# Fitting an antibody to a bacterial prolyl isomerase

How can an antibody cover hydrophobic side chains without leaving the charges beside them short of partners? That is the problem on this bacterial peptidyl-prolyl cis-trans isomerase, where strands and loops mix nonpolar, acidic and basic residues.

Target sequence: MVVPTTPAPTSMEVADLIKGTGTVLKTGDKFTAQYVLADYASHNDLQSSWSQGGFSATLSTGNLIAGWVKGLPGMKVGGRRELIIPPSLAYGAAGQSGIPGNDTLVFIVDLLKIG

Starting antibody Fv: VH: EVQLQQSGAELVKPGASVKLSCTASGFSITDYWMHWVKQRPEQGLEWIGRIDAEDGETKYDPKFQGKATITADTSSNTAYLQLSSLTSEDTAVYYCARIYEDAYWGQGTTLTVSS VL: DIVLTQSQKFMSTSVGDRVSVTCKASQNIYQFLAWYQQKPGQSPKALIYSASNRQSGVPDRFTGSGSGTDFTLTISNVQSEDLAEYFCQQNGSRLITFGGGTKLEIK

Folding the sequences together gives this model.
Amino acid sequence: MVVPTTPAPTSMEVADLIKGTGTVLKTGDKFTAQYVLADYASHNDLQSSWSQGGFSATLSTGNLIAGWVKGLPGMKVGGRRELIIPPSLAYGAAGQSGIPGNDTLVFIVDLLKIG
Amino acid sequence: EVQLQQSGAELVKPGASVKLSCTASGFSITDYWMHWVKQRPEQGLEWIGRIDAEDGETKYDPKFQGKATITADTSSNTAYLQLSSLTSEDTAVYYCARIYEDAYWGQGTTLTVSS
Amino acid sequence: DIVLTQSQKFMSTSVGDRVSVTCKASQNIYQFLAWYQQKPGQSPKALIYSASNRQSGVPDRFTGSGSGTDFTLTISNVQSEDLAEYFCQQNGSRLITFGGGTKLEIK
Repeated sequence: MVVPTTPAPTSMEVADLIKGTGTVLKTGDKFTAQYVLADYASHNDLQSSWSQGGFSATLSTGNLIAGWVKGLPGMKVGGRRELIIPPSLAYGAAGQSGIPGNDTLVFIVDLLKIG
Repeated sequence: EVQLQQSGAELVKPGASVKLSCTASGFSITDYWMHWVKQRPEQGLEWIGRIDAEDGETKYDPKFQGKATITADTSSNTAYLQLSSLTSEDTAVYYCARIYEDAYWGQGTTLTVSS
Repeated sequence: DIVLTQSQKFMSTSVGDRVSVTCKASQNIYQFLAWYQQKPGQSPKALIYSASNRQSGVPDRFTGSGSGTDFTLTISNVQSEDLAEYFCQQNGSRLITFGGGTKLEIK
């Protein structure tokens, strides 16, 4: 079923859904998070880390899409943040396995720890 | 132990304003968003809004914009809900809540608006 | 706004039974659904967060399941103290919304 949507935003949108209480995430930090990823237009699920106990990375351009590197700093441990990421800050025209090209993405990220 | 203690019942006239309070113990209100929820028997639970007491930022359901004002006093660890221009539709039980992954609710405050 | 629909307003059961309360979201809220219990004359009490995680102190007979748009709270081995209204609530979007509630009666 196709759900009517507003046009995808041209720039990234960031909104906190749950306030964190702990240490603040900054660029360059190692961190562990849970996330869900959906297609903006259809709201269909594309990926999730929740079944795998989490996702760990360093918050830097070589390791993550630009949208995460730009959008996650300032989160506190325990927080939940929604990112609406245009393709230019995600997987572009090429896409990725399971993610169509030129796709606007919705991430909901729960920050579990830093370090 | 996390507890939310709300102010006592209020009986007020139409057109007046009222300010309800919610004092937290066992945590700081600067660490968690404080939420307000309205309950009427036939209307169920309605989210009014929340405050980030750390910086004073608020968010409201559009239905309560202009009706409700949420504030906080960090020195007393207390959140407030002010309701203006009261009508019979404002007669309800009002709850404060800390909604995180877990949730804790106050005991509720009954507001009666009667001529 | 995301509408949460609890299609059964009233349910009747017996001590020892198993009962399921359903909640349907108008759009994908992933796993970000909570369940609350409200006993007569009391404030809501949290049971489940993120669809399936029990809050501390909640008996094992309360289990949550589902994701996306369809969610279920199951109460196994129902006890007389489970007489209450049960609400779902979503926190997968910028505004919080609640289901209409399901009143559980124990015969």

Every effect described here rests on a computed assessment of a predicted structure, so neither structures nor outcomes are measured. Numbering is sequential along each chain. Antibody residues are marked heavy or light, and all others belong to the target. Each step starts from the working design, the best so far.

## Step 1

Q: Light Asn28 hydrogen-bonds to Asp45 and the His43 backbone, while light Tyr30 lies against Val36, Ala38 and Ile108. With light N28Y and Y30L, how would the antibody fare?

A: Likely far worse than the starting design, which stays. Light Tyr28 trades its bonds for a backbone bond with Met1, and light Leu30 reaches only Val36. Lost polar bonds and thinner hydrophobic cover may both contribute.

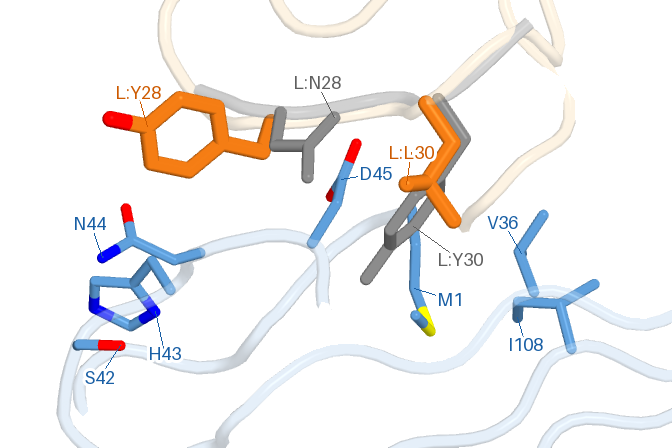
Light N28Y and Y30L near Met1, Val36, His43 and Asp45, with old side chains gray, new ones orange and target residues blue. Each close-up shows one of several predicted models, with close polar atoms joined by dashes; the text follows the consensus of the predictions, so the two can differ.

## Step 2

Q: Heavy Tyr32 rests on Thr21, and heavy Glu54 forms salt bridges with Lys19 and Lys76. Can heavy Y32H with E54Q be regarded as beneficial?

A: No, the pair is predicted to be inconsequential and is not kept. Heavy His32 still meets Thr21, and heavy Gln54 hydrogen-bonds to both lysines, suggesting that a neutral partner can serve here.

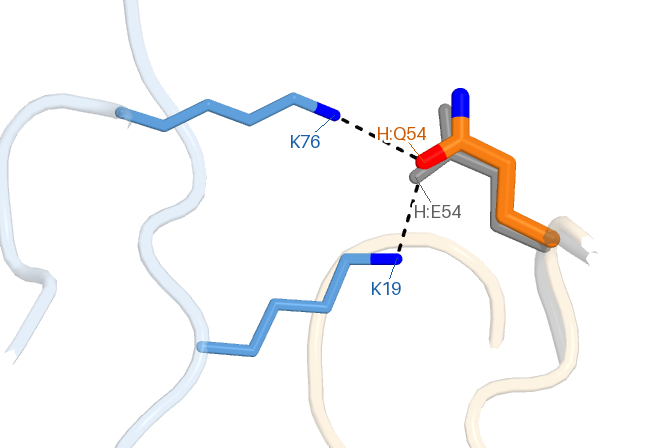
Heavy E54Q beside target Lys19 and Lys76.

## Step 3

Q: Heavy Thr30 grazes Lys19. Light Arg94 forms salt bridges with Glu13 and Glu82 and lies along Ala15 and Leu17. Does binding get worse or better with heavy T30E and light R94H?

A: Worse, most likely. Heavy Glu30 gains a backbone hydrogen bond to Lys19, but light His94 keeps only Leu17. Shorter and mostly neutral, histidine probably cannot satisfy the two glutamates.

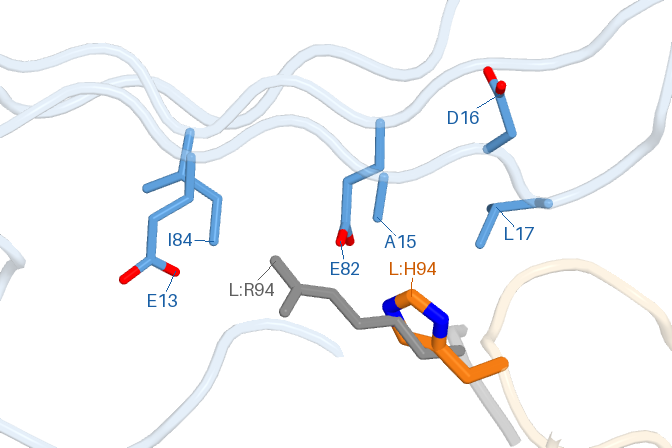
Light R94H with target Glu13, Ala15, Leu17 and Glu82.

## Step 4

Q: Light Phe32 sits among Val36, Trp50, Arg80 and Ile108. Light Asn91 touches Ile18, and its backbone bonds to Arg80. Up, down or flat: where do light F32I and N91I send binding?

A: Down, by prediction. Light Ile32 loses Val36 and Ile108, light Ile91 loses the Arg80 bond, and heavy Tyr100 leaves Gly78. A branched side chain may cover the Val36 patch less well than a ring, though either replacement could be responsible.

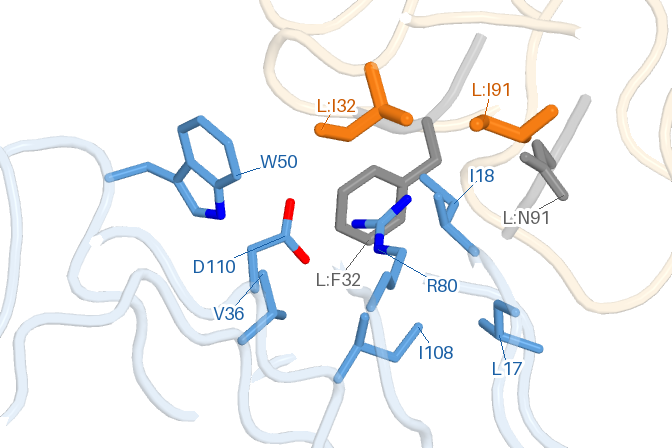
Light F32I and N91I amid target Ile18, Val36, Trp50, Arg80 and Ile108.

## Step 5

Q: Heavy Tyr32 contacts Thr21, and light Gln31 contacts Trp50. How would a design with heavy Y32D and light Q31G fare?

A: Likely on par with the working design, which stays. Heavy Asp32 still touches Thr21, while light Gly31 has no steady partner. New light-chain contacts with Met1 and Val2 may offset losses at Trp50, Gly78 and His43.

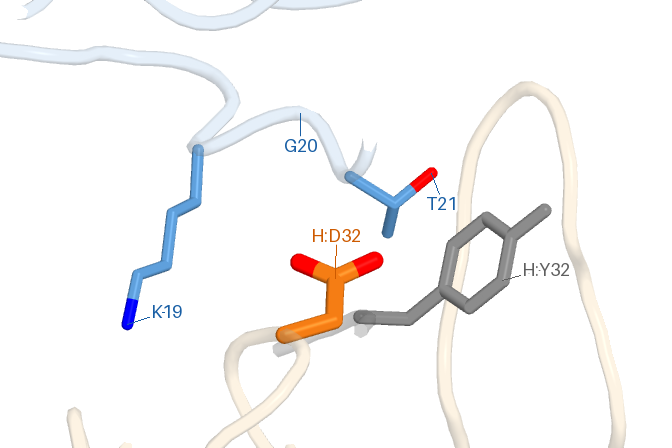
Heavy Y32D beside target Lys19, Gly20 and Thr21.

## Step 6

Q: Light Asn28 bonds to His43 and Asp45, and light Asn91 meets Ile18 and Arg80. Can light N28Y with N91Y be called beneficial?

A: No, it is predicted to be detrimental. Light Tyr28 bonds to the Met1 backbone and leans on Asp45 without bonding to it. Light Tyr91 only brushes its partners, and heavy Tyr100 leaves Gly78. The rings may be too bulky to preserve the asparagines' bonding geometry.

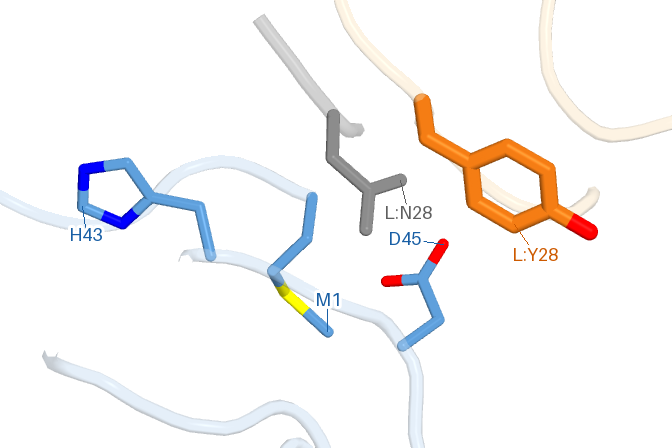
Light N28Y with target Met1, His43 and Asp45.

## Step 7

Q: Light Phe32 contacts Val36, Trp50, Arg80 and Ile108, whereas light Asn53 has no steady contact. Is binding worse or better with light F32Y and N53K?

A: Better, most likely, and both enter the working design. Light Tyr32 gives up Val36 but keeps the rest and hydrogen-bonds to Asp110. Light Lys53 merely skims Trp50. The new hydroxyl, pairing with a carboxylate beside the hydrophobic patch, is the likelier cause, although it is not tested alone.

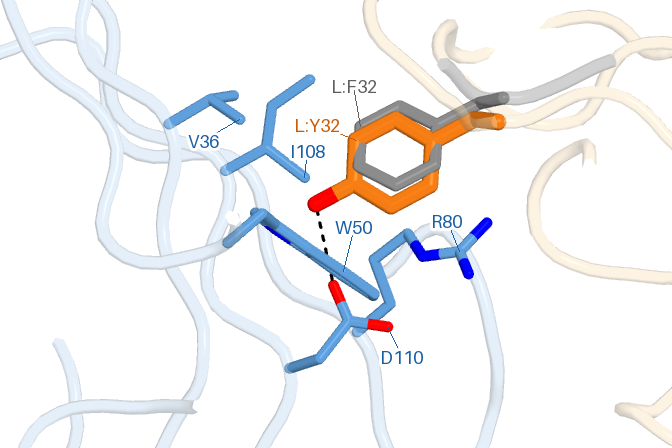
Light F32Y among target Val36, Trp50, Arg80, Ile108 and Asp110.

## Step 8

Q: Heavy Trp33 spans Asp16 through Lys19, and light Gln31 touches Trp50. Up, down or flat with heavy W33Y and light Q31H?

A: Predicted binding goes down. Both new residues keep the same partners, so their own contacts do not explain it. The cost may be indirect, as light Tyr30 slips off Ala38 and Ile108 and light Tyr32 sits less closely against Asp110.

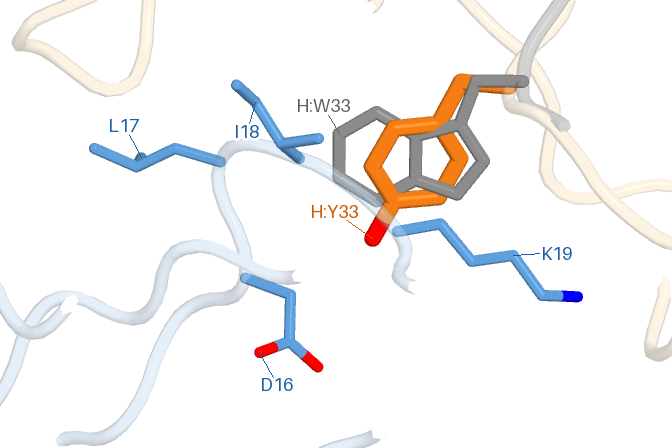
Heavy W33Y along target Asp16, Leu17, Ile18 and Lys19.

## Step 9

Q: Heavy Asp31 only brushes Lys19, Gly20 and Thr21, and light Ser93 grazes Leu17. Were the antibody to carry heavy D31L and light S93V, how would it fare?

A: Likely far worse than the working design. Heavy Leu31 stays peripheral, light Val93 meets Val2, and light Tyr32 loses its close fit against Asp110. These shifts hardly explain so large a drop, though an exposed leucine may be unfavorable.

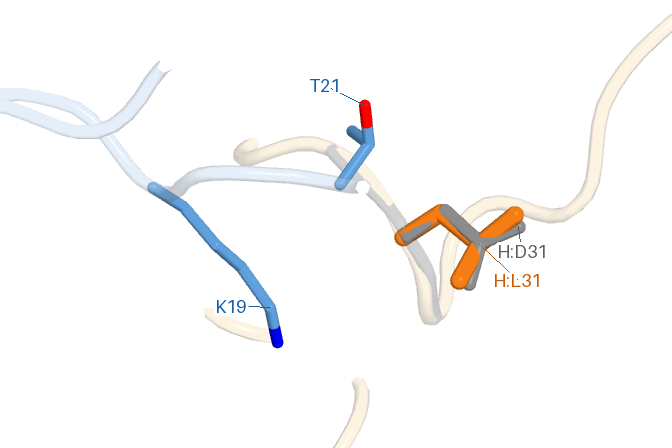
Heavy D31L near target Lys19 and Thr21.

## Step 10

Q: Heavy Glu101 has no steady partner, and light Tyr30 covers Val36, Ala38, Asp45 and Ile108. Can heavy E101K with light Y30P be regarded as beneficial?

A: Yes, a benefit is predicted, and both are carried forward. Heavy Lys101 reaches Gly78, although heavy Tyr100 loses its hydrogen bond there. Light Pro30 meets Val36 and Trp50, while light Ile2, Gln27 and Asn28 engage the target's N-terminus. Proline may stiffen its loop in a useful shape, but the lysine could matter as much.

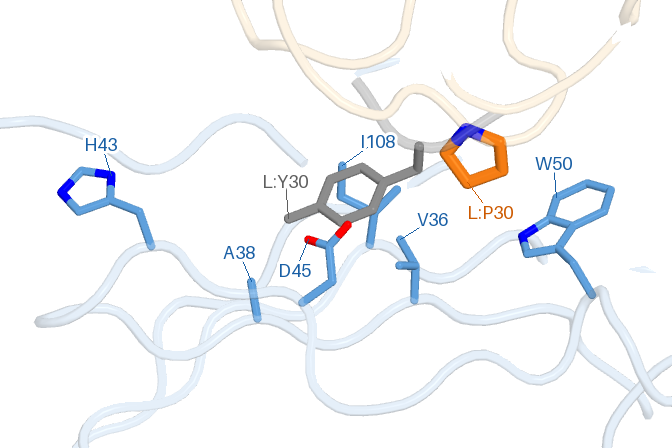
Light Y30P with target Val36, Ala38, Asp45, Trp50 and Ile108.

## Step 11

Q: Light Asn28 now bonds to Asp45 and the Met1 backbone, and light Pro30 rests on Val36 and Trp50. Do light N28L and P30I make binding worse or better?

A: Much worse, most likely. Light Leu28 adds a backbone bond with Val2 but loses the Asp45 bond. Light Ile30 keeps proline's partners, so the missing amide or a looser loop may be the cause.

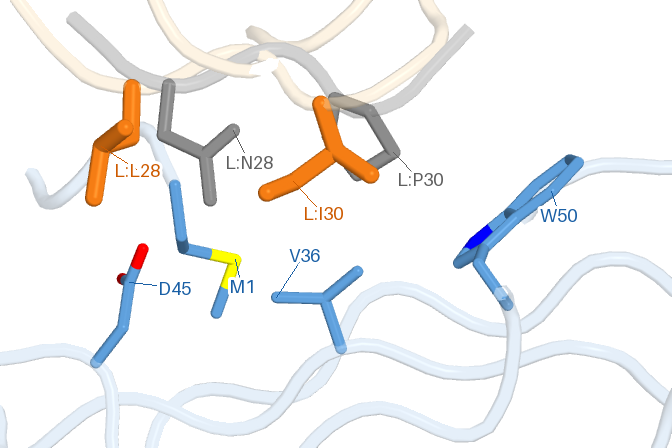
Light N28L and P30I near target Met1, Val36, Asp45 and Trp50.

## Step 12

Q: Heavy Tyr32 lies on Thr21, and light Ser93 now touches Val2. Up, down or flat with heavy Y32H and light S93R?

A: Sharply down, in the prediction. Light Arg93 reaches Met1 and Val2, heavy His32 scarcely meets Thr21, and contacts with Ala15, Asp45 and Gly78 loosen. Because heavy Y32H is tolerated in step 2, albeit in another setting, the bulky arginine is the stronger suspect.

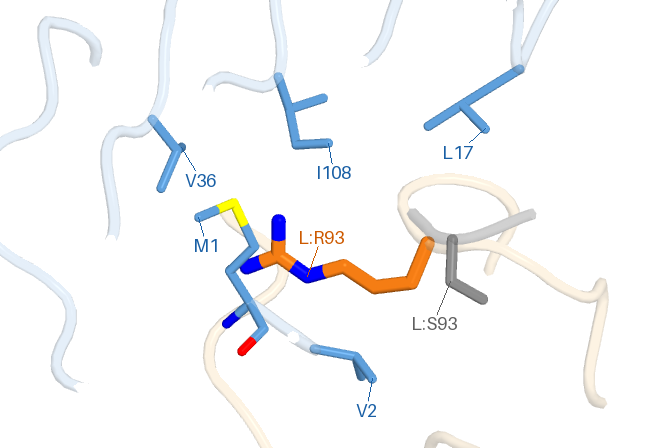
Light S93R with target Met1, Val2 and Leu17.

## Step 13

Q: Heavy Tyr100 covers Ile18, Thr21 and Gly78. Light Tyr32 lies against Trp50, Arg80 and Ile108 and bonds to Asp110. How would heavy Y100M with light Y32K fare?

A: Likely far worse. No reliable bound arrangement emerges, so the new contacts are unknown. Removing both rings plausibly costs broad packing, and the lysine might be repelled by Arg80.

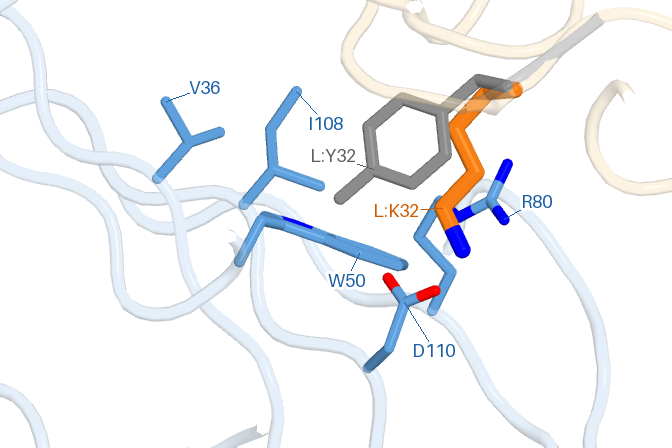
Light Y32K laid onto the working design's pose, near target Trp50, Arg80, Ile108 and Asp110.

## Step 14

Q: Light Pro30 touches Val36 and Trp50, and light Tyr32 spans Trp50, Arg80, Ile108 and Asp110. Are light P30Y and Y32I beneficial together?

A: No, they are predicted to be strongly detrimental. Light Tyr30 meets Met1 and Val36 and bonds to Asp45, but light Ile32 retains only Arg80. Both positions leave Trp50, which probably compounds the lost Asp110 bond.

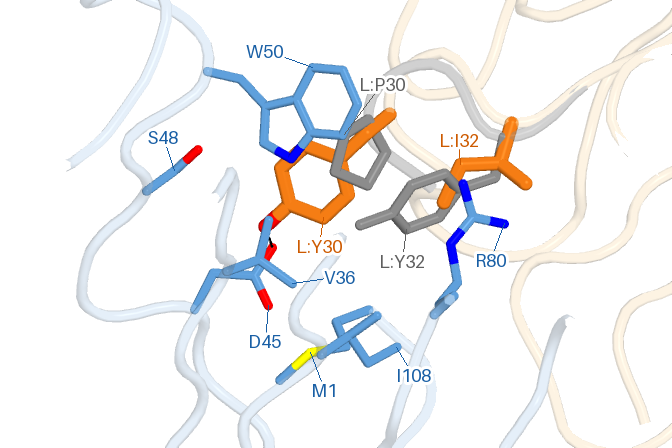
Light P30Y and Y32I among target Met1, Val36, Asp45, Trp50 and Arg80.

## Step 15

Q: Heavy Tyr100 contacts Ile18, Thr21 and Gly78, and light Asn91 meets Ile18 and Arg80. Does binding get worse or better with heavy Y100S and light N91G?

A: Worse, most likely. Light Gly91 keeps the backbone bond to Arg80, but both it and heavy Trp33 lose Ile18, which heavy Ser100 only grazes. The small replacements seem to leave this hydrophobic residue uncovered.

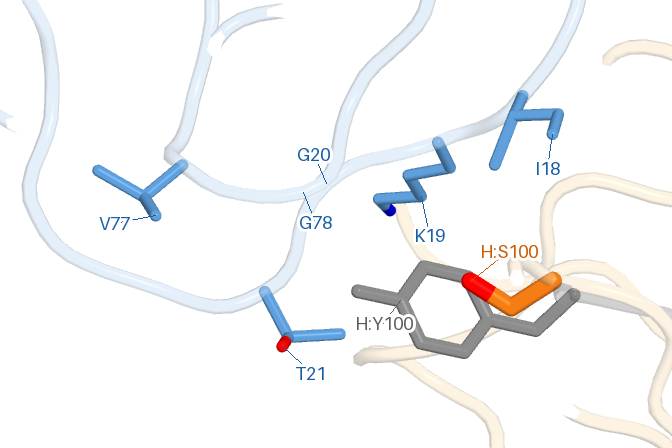
Heavy Y100S beside target Ile18, Lys19, Thr21 and Gly78.

## Step 16

Q: Heavy Lys101 touches Gly78, and light Tyr32 meets Trp50, Arg80, Ile108 and Asp110. Up, down or flat with heavy K101N and light Y32I?

A: Far down, as computed. Heavy Asn101 finds no steady partner, and light Ile32 again holds only Arg80. The echo of step 14 points to the missing tyrosine, though losing lysine's reach may add to it.

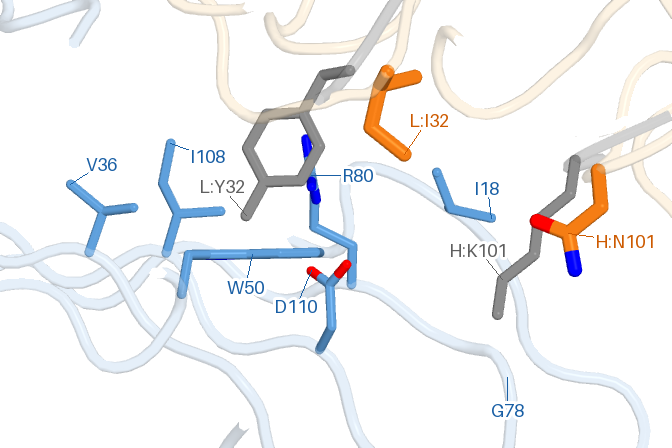
Heavy K101N and light Y32I with target Trp50, Gly78, Arg80 and Asp110.

## Step 17

Q: Light Tyr32 bonds to Asp110 beside Trp50, Arg80 and Ile108, while light Asn91 contacts Ile18 and Arg80. How would the antibody fare with light Y32K and N91S?

A: Likely far worse. The complex is too uncertain to read contacts from. Lysine could in principle pair with Asp110, but both designs carrying it suggest that charge cannot stand in for the ring.

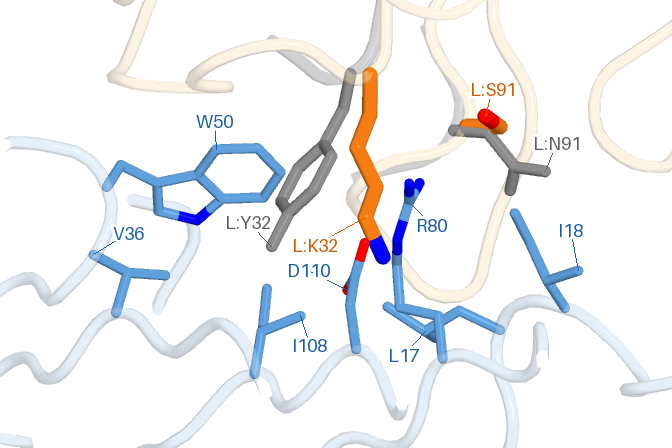
Light Y32K and N91S laid onto the working design's pose, near target Ile18, Trp50, Arg80 and Asp110.

## Step 18

Q: Light Pro30 rests on Val36 and Trp50, and light Arg94 pairs with Glu13 and Glu82 across Ala15 and Leu17. Can light P30I with R94A be considered beneficial?

A: No, the predicted loss is large. Light Ile30 keeps both partners, but light Ala94 only skims Leu17. The vanished salt bridges probably matter, as in step 3, and so may proline's rigidity.

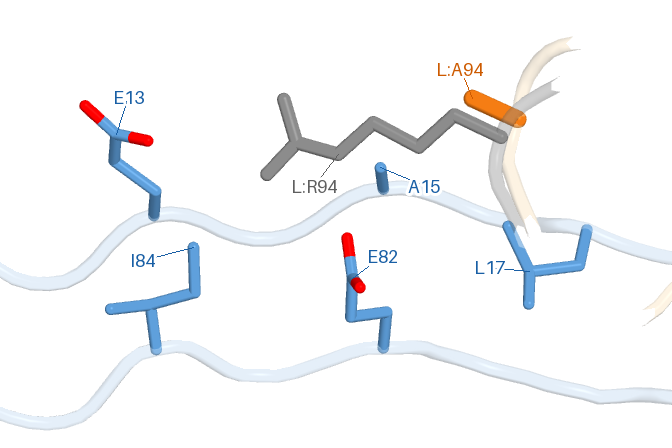
Light R94A with target Glu13, Ala15, Leu17 and Glu82.

## What the target asks of a binder

The best design comes from step 10. It carries light Y30P, F32Y and N53K with heavy E101K, and is predicted to bind far better than the start.

Final sequence: VH: EVQLQQSGAELVKPGASVKLSCTASGFSITDYWMHWVKQRPEQGLEWIGRIDAEDGETKYDPKFQGKATITADTSSNTAYLQLSSLTSEDTAVYYCARIYKDAYWGQGTTLTVSS VL: DIVLTQSQKFMSTSVGDRVSVTCKASQNIPQYLAWYQQKPGQSPKALIYSASKRQSGVPDRFTGSGSGTDFTLTISNVQSEDLAEYFCQQNGSRLITFGGGTKLEIK

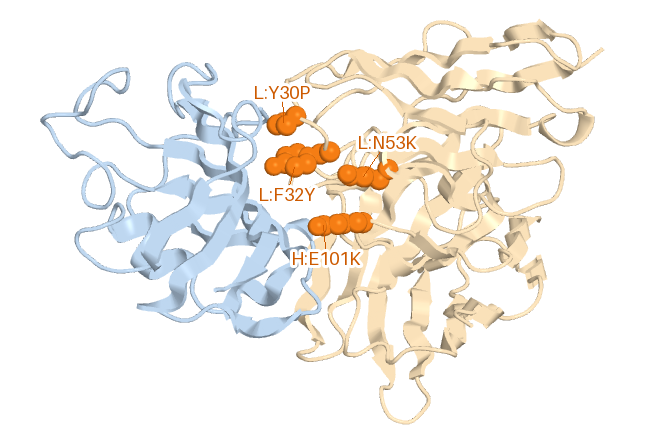
The whole final complex, with the target pale blue, the antibody pale orange and side chains that differ from the start as orange spheres.

Because replacements come in pairs, preferences at single positions are inferences. On the light chain, the predictions favor side chains that combine packing with a polar partnership: tyrosine at 32 to cover Trp50 and Ile108 and bond to Asp110, and arginine at 94 to cross Leu17 and reach Glu13 and Glu82. They also favor light Asn28 for Asp45, light Asn91 beside Ile18 and Arg80, and light Pro30 together with heavy Lys101.

On the heavy chain, they favor the large rings of Trp33 and Tyr100 around target Ile18, with heavy Asp52 and a polar residue at heavy 54 facing Lys19. Heavy 32 appears more forgiving. The predictions argue against isoleucine or lysine at light 32, removing the charge at light 94, and bulky or hydrophobic replacements at light 28 and 93.